Minibinder design against a bacterial argininosuccinate lyase

A leucine in an acidic loop marks this site on the target, a bacterial argininosuccinate lyase (the sequence may be a single domain of it). The leucine offers a hydrophobic surface among glutamates and aspartates, beside a strand with which a 65-residue minibinder pairs. All structures and binding effects here come from computation, and none has been measured.

Target: MRVFGKIALAAVFMSLSAQAVAEDLEFLLGNETGVEIVGFYVSHPGTGSWEENLLEGDVLPSPGEVTVTIADGRDNCEYDIRTEFADGEFFEDYNLDLCELGAYVFQ

Starting binder: GPKSKFYDVIRLTDDGLEHVRISDRGIVLQIDFPKEELEKNPDGSVRIKDPRYAAMNKLLAALAQ

A model of the two together, with the target as the first chain:
């Protein structure tokens, strides 16, 4: 039996030039668990659906990382995230503040 | 062919290989492989040395045809 933990690290995105536009959100998804990630979902909290599996047809191995950019044109910080592992375990974080997140690592 | 849910872009440079997947919603996944993690087949096509990226290598092989 494996027990997985999560580490969420906040980051400050800084720009010397202020712009009056919505900015893309960016974070690293990391896998340090020893088990492949087979599903990754990011959805707006109001949708009532996880939407598409962003890793469909692929996996994120361990150790491994991928850069995630949210460029959906929205200006909210909060998203719902679901992460599925090859052993059938999954984790869901609701209303996660992606404006402050720099890395989202499973260990 | 059938509509794809994703746009997959593969860019090979002197520095390595970049795979970018873009969803219809504008969510982007990007992975970079430095050139030391790559090898070339005799036909000049590229593969990732690490066998844990078998799915990516299948995609790369399909693009070489």
């Amino acid at each position: 039996m494996r027990v997985f933990g999560k580490i969420a690290l906040a980051a400050v995105f800084m720009s010397l030039s202020a712009q009056a536009v919505a900015e893309d959100l960016e974070f690293l998804l990391g896998n340090e668990t020893g088990v492949e990630i087979v599903g990754f979902y990011v959805s707006h909290p109001g949708t009532g659906s996880w939407e598409e599996n962003l890793l469909e047809g692929d996996v994120l191995p361990s150790p491994g990382e991928v850069t995630v950019t949210i460029a959906d044109g929205r200006d909210n910080c909060e998203y719902d995230i679901r992460t599925e592992f090859a052993d059938g375990e999954f984790f869901e974080d609701y209303n996660l503040d992606l404006c402050e997140l720099g890395a989202y690592v499973f260990q | 062919g059938p509509k794809s849910k994703f746009y997959d872009v593969i860019r090979l440079t002197d520095d390595g290989l970049e795979h970018v997947r873009i969803s219809d919603r504008g969510i982007v996944l990007q992975i970079d492989f430095p050139k030391e993690e790559l090898e070339k087949n005799p036909d000049g096509s590229v593969r990732i040395k690490d066998p844990r990226y078998a799915a990516m290598n299948k995609l790369l092989a399909a693009l070489a045809q």

That leucine is target L54, and binder F6, I27 and L29 all lie against it. The binder's third strand forms backbone hydrogen bonds from G26, V28 and Q30 to target A71, T69 and T67. Binder K5, R21 and R25 face the acidic loop, while binder R52 and Y53 rest on target P61. Each variant carries a mutation in the binder and is compared with the incumbent, the best design up to that point.

R25→H changes a loop arginine that hydrogen-bonds to the backbone of target V42, lies against E51 and forms a salt bridge with E52. Predicted binding is about the same. Histidine still touches target E51 and hydrogen-bonds to E52, so a smaller polar side chain appears sufficient. The starting design remains the incumbent.

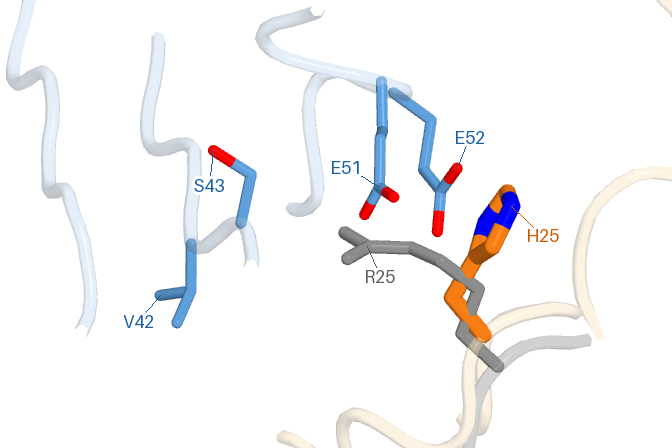
R25→H near target V42, E51 and E52, with the old side chain gray, the new one orange and target residues blue. In every panel, a dashed line is a polar contact in that particular model; a bond that most other predictions lack is treated as absent in the text.

F6→H replaces a ring in the first strand that rests on target E52 and L54. The modelled interface holds level. Histidine makes no lasting contact with the target, which suggests that the phenylalanine contributes little, although a new salt bridge from binder R25 to target E51 may offset some loss. F6 stays.

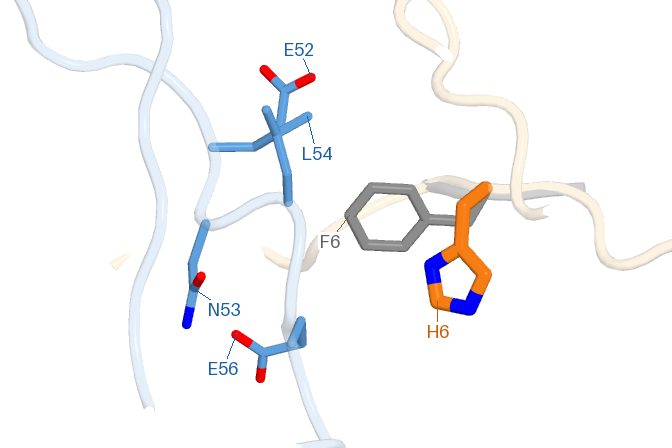
F6→H beside target E52 and L54.

In the second strand, R21→I removes an arginine that hydrogen-bonds to the backbone of target L54 and E56. This variant is predicted to bind more weakly and is dropped. Isoleucine only grazes target L54 and D58. A short, nonpolar side chain is probably a poor partner for a loop that presents carbonyls and carboxylates.

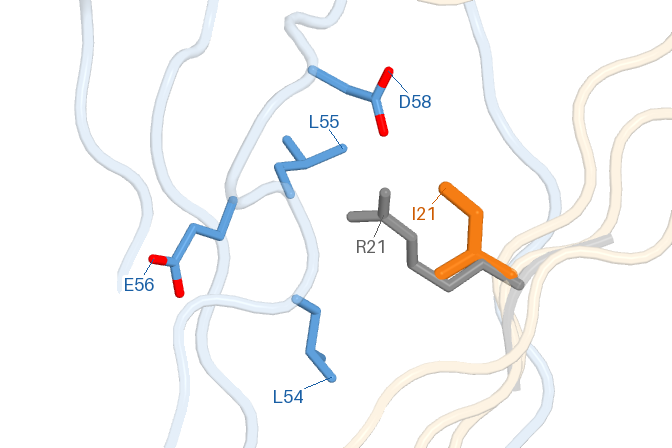
R21→I with target L54, E56 and D58.

I31→Y alters a third-strand residue that only brushes target E65 and V66. The modelled interface improves, and the variant becomes the incumbent. Tyrosine settles against target V66, plausibly filling space that isoleucine leaves open. Elsewhere, binder R21 and R25 gain salt bridges to target D58 and E51, while binder K5 loses its bridge to E56, so the benefit may extend beyond the ring itself.

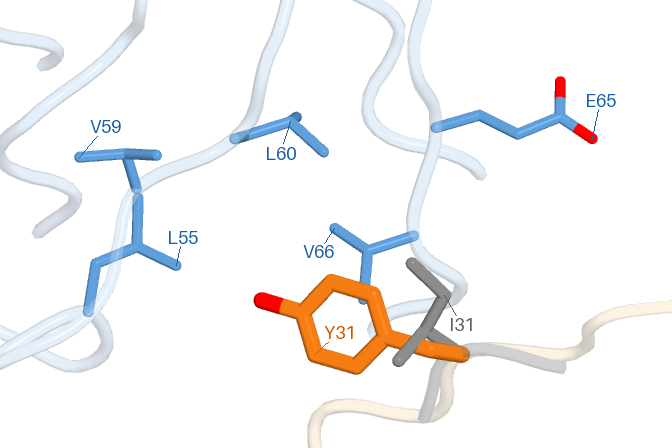
I31→Y among target V59, E65 and V66.

V28→A trims a residue whose backbone pairs with target T69. There is no appreciable change in predicted binding. Alanine preserves the backbone hydrogen bond, which seems to be the main job of this position. The incumbent keeps V28.

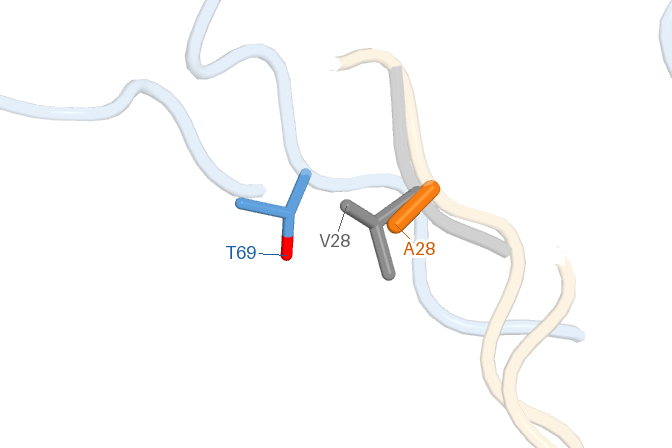
V28→A opposite target T69.

A55→L enlarges a helix residue that sits against target D58. The modelled interface neither improves nor deteriorates, and the mutation is not kept. Leucine touches both G57 and D58 of the target, but binder R21 loses its salt bridge to D58. The two changes may cancel.

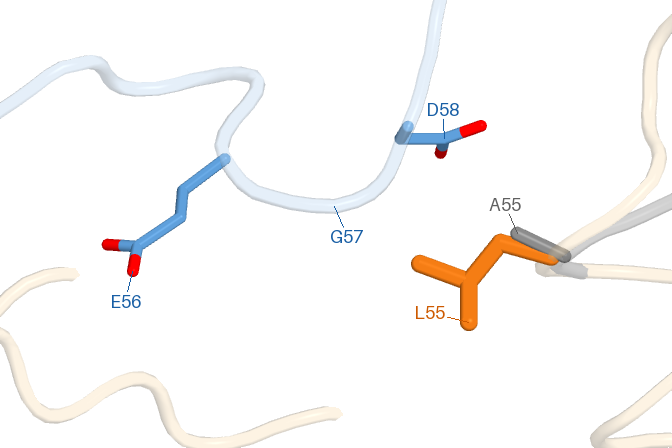
A55→L next to target G57 and D58.

G26→Y adds a ring where the binder meets target A71 through a backbone hydrogen bond alone. The variant is predicted to bind about as tightly as the incumbent, which stands. The bond persists and tyrosine leans on target A71. There is evidently room here, but covering a small alanine seems to add little.

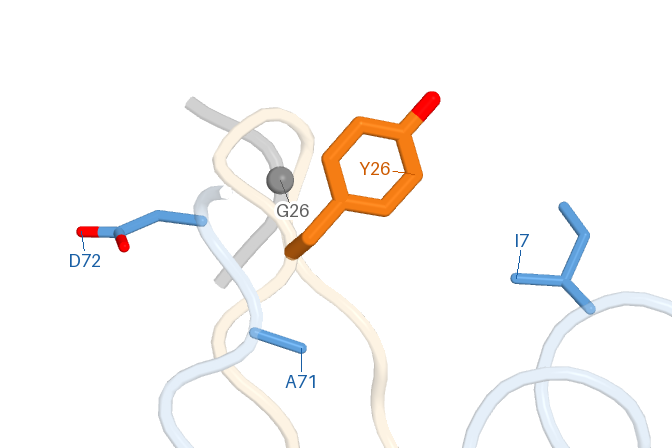
G26→Y by target A71 and D72.

R52→P replaces a loop arginine that lies on target P61 and hydrogen-bonds to the backbone of S62. The modelled interface deteriorates, so R52 is retained. Proline makes only a glancing contact with target V59, and new contacts from binder A55 and M56 to target G57 and D58 do not compensate. Losing the long side chain and constraining the loop's backbone could both contribute.

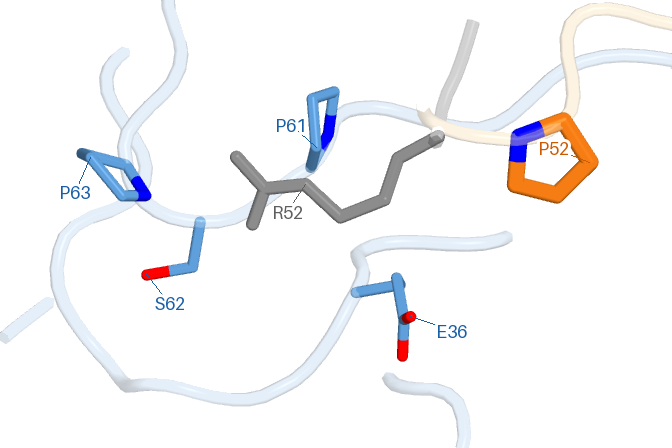
R52→P near target P61 and S62.

L29→S puts a small polar residue in place of a leucine nestled against target L54, L55 and V66. Weaker binding is predicted, and the variant is set aside. Serine scarcely reaches target L54, V66 and T67, and binder R21 loses its hydrogen bond to the L54 backbone. The likely cost is a hydrophobic patch left poorly covered.

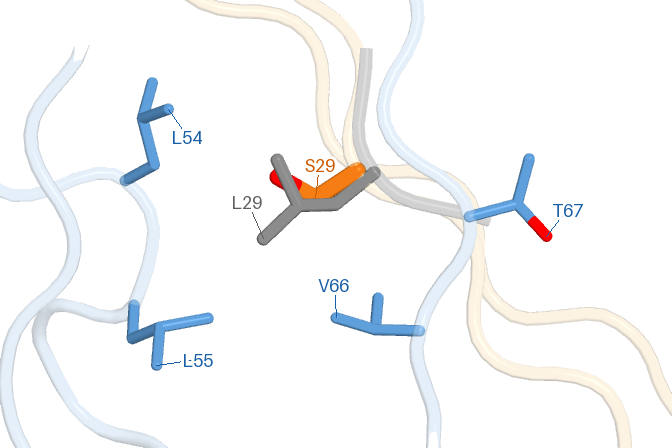
L29→S facing target L54, L55 and V66.

L29→M changes the same leucine, with its contacts to target L54, L55 and V66. Here the modelled interface is essentially unchanged. Methionine keeps all three partners and also reaches target F40 and V68. The patch seems to accept either sizeable hydrophobic side chain, with no clear reward for the extra reach. Leucine stays.

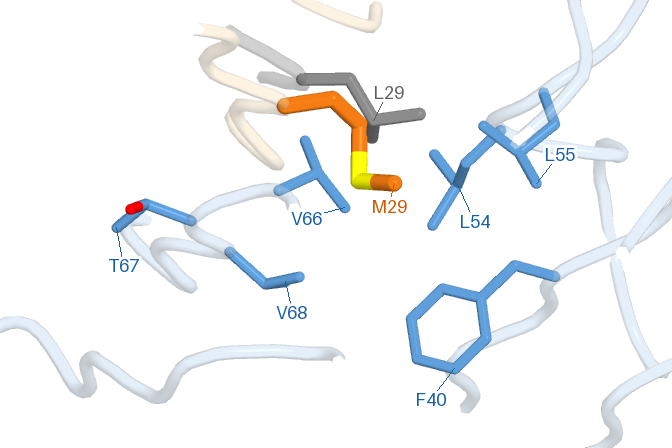
L29→M with target F40, L54, L55, V66 and V68.

R21→K swaps an arginine that, in the incumbent, bridges to target D58 as well as bonding to the backbone of L54 and E56. Predicted binding stays comparable, and the incumbent is unchanged. Lysine retains only the salt bridge. This suggests that a positive charge on a long, flexible side chain matters more than the backbone hydrogen bonds.

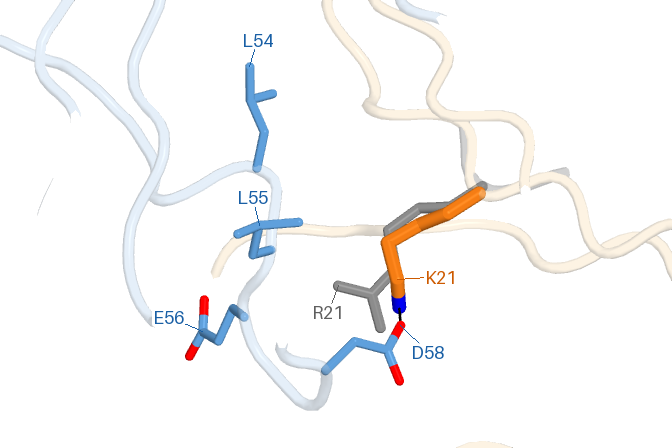
R21→K alongside target L54, E56 and D58.

R21→W places a bulky ring where arginine engages target L54, E56 and D58. The variant is predicted to bind more weakly and is discarded. Tryptophan finds no stable contact with the target. Size apparently cannot stand in for charge against this acidic loop.

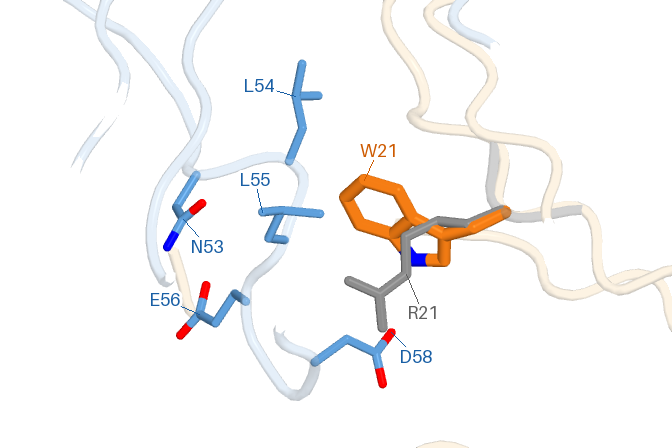
R21→W near target L54, E56 and D58.

G26→R introduces a long, charged side chain at the glycine that pairs with target A71. The modelled interface remains on a par with the incumbent's, so glycine stays. Like tyrosine, arginine keeps the backbone bond and rests on target A71. It forms no salt bridge with nearby target D72, which may be why the charge brings no gain.

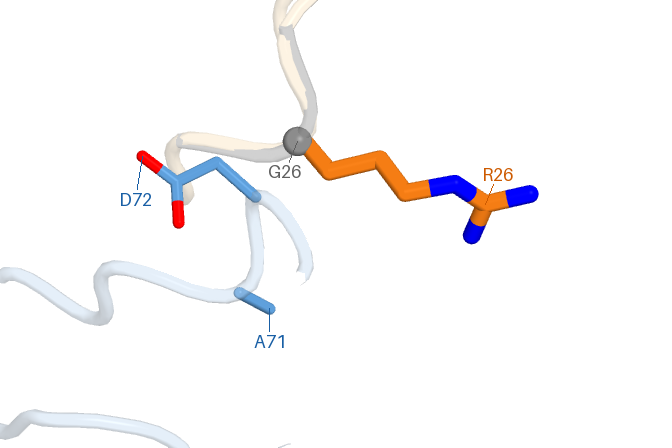
G26→R beside target A71 and D72.

L29→D sets a carboxylate where leucine covers target L54, L55 and V66. Binding is predicted to be far weaker, and the variant is dropped. No reliable bound arrangement emerges, so its contacts cannot be described. Burying a negative charge against hydrophobic residues, on an already acidic surface, is the probable cause.

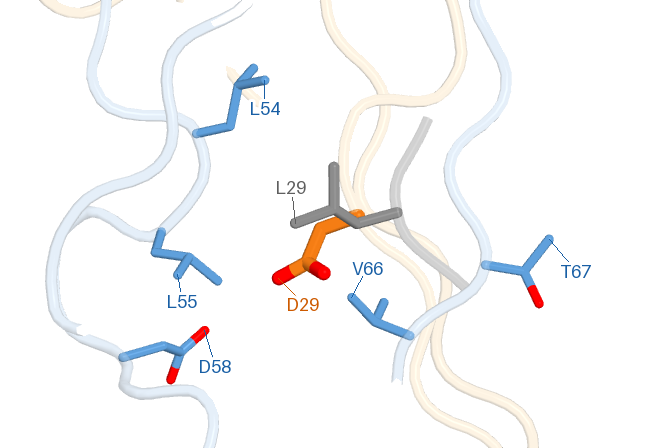
L29→D, with the variant overlaid on the earlier design's pose, near target L54, L55, D58 and V66.

V28→Y enlarges the residue whose backbone bonds to target T69. The prediction is for much the same binding, and valine remains. Tyrosine preserves the bond and adds side-chain contact with target T69. Since alanine, valine and tyrosine fare alike, this position appears to work chiefly through its backbone.

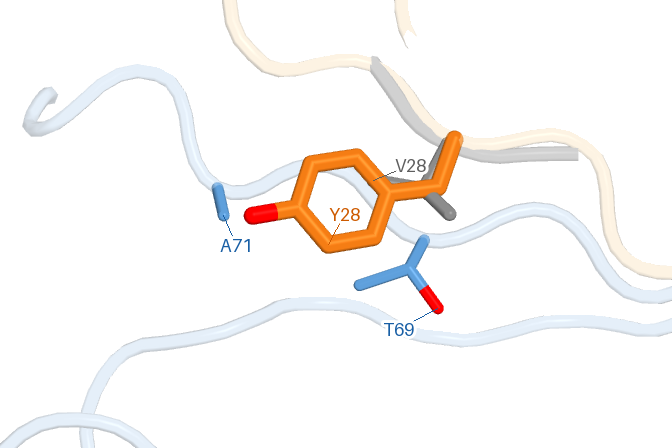
V28→Y across from target T69 and A71.

Y53→M exchanges a loop ring that rests on target P61 for a flexible chain. The variant is predicted to bind more tightly and takes over as the incumbent, carrying I31→Y with it. Methionine lies across target D58, V59 and P61. Binder Y31 gains a hydrogen bond to the backbone of target V59, and binder R52 leaves target P61 and S62 to touch V59 and form a salt bridge with E36. The slimmer side chain plausibly lets this whole region fit more closely.

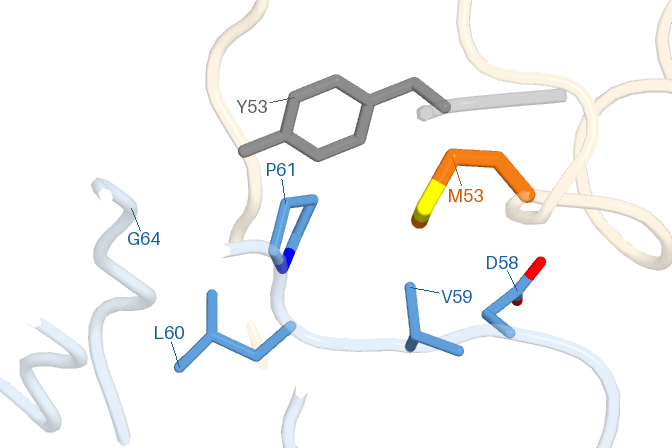
Y53→M against target D58, V59 and P61.

R21→H shortens the side chain that bonds to the backbone of target L54 and E56 and bridges to D58. The modelled interface deteriorates sharply, and arginine is kept. Histidine still hydrogen-bonds to target L54 and E56, but the salt bridge is gone, and binder A54 and A55 lose their backbone bonds to target G57. As with lysine, the result points to charge and reach: a shorter, mostly neutral ring seems unable to hold the loop as arginine does.

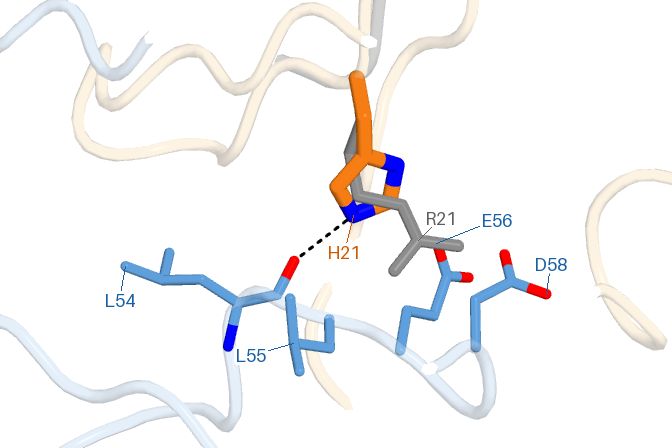
R21→H with target L54, E56 and D58.

Y31→R replaces the ring that lies on target V66 and hydrogen-bonds to the backbone of V59. This variant is predicted to bind more weakly, so tyrosine stays. Arginine preserves both contacts and adds a salt bridge to target D58. However, binder R21 loses its own bridge to that aspartate, and binder R52 lets go of target E36 and V59. The new charge may compete with R21 and unsettle an existing network.

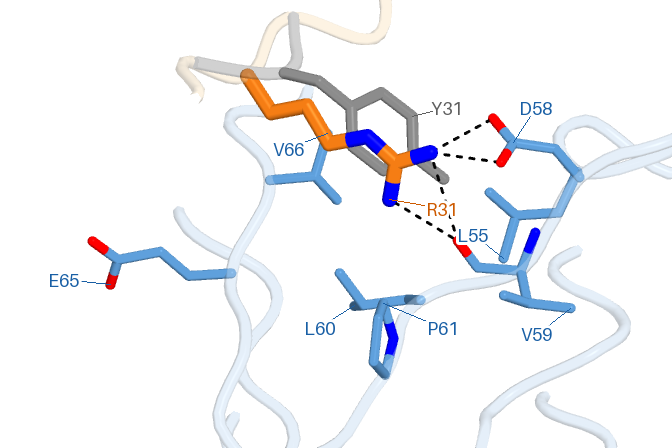
Y31→R among target D58, V59 and V66.

D50→E lengthens, by one carbon, a loop residue that has only marginal contact with target P61. Much weaker binding is predicted, and the incumbent stands. Glutamate has no persistent target contact, while binder Y31 and M53 lose their contacts with target V59, and binder A54 loses its backbone bond to G57. Direct contacts at position 50 do not explain so large an effect. Aspartate may help shape the binder loop that positions these residues.

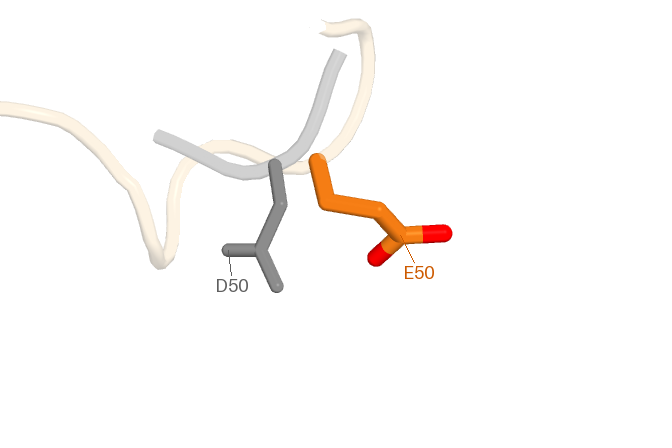
D50→E, with the old binder overlaid on the new pose and no target residue close enough to be drawn.

The best design overall is I31→Y + Y53→M. It is predicted to bind far more tightly than the starting binder, and its interface is modelled with confidence.

Final binder: GPKSKFYDVIRLTDDGLEHVRISDRGIVLQYDFPKEELEKNPDGSVRIKDPRMAAMNKLLAALAQ

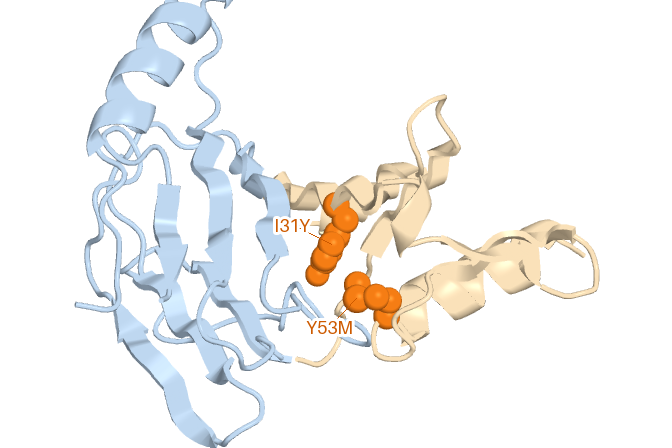
The whole final complex, with the target pale blue, the binder pale orange and the side chains that differ from the start shown as orange spheres.

The predictions favor a binder that pairs a strand with target T67, T69 and A71 and covers the neighboring hydrophobic patch. Binder position 29 needs a sizeable nonpolar side chain, leucine or methionine, over target L54, L55 and V66. Position 21 needs a long, positive one, arginine or lysine, that reaches target D58. Around target V59, the favored arrangement is tyrosine at 31, methionine at 53 and arginine at 52, with aspartate retained at 50 and the binder's helix backbone bonded to target G57 and D58. Binder positions 6, 25, 26, 28 and 55 tolerate the substitutions tried, with no predicted gain.

The changes to avoid, on these predictions, are a small polar or acidic residue at 29, an uncharged one at 21, arginine at 31, proline at 52 and glutamate at 50. An added contact or salt bridge is no guarantee of tighter predicted binding, particularly when it displaces one already there.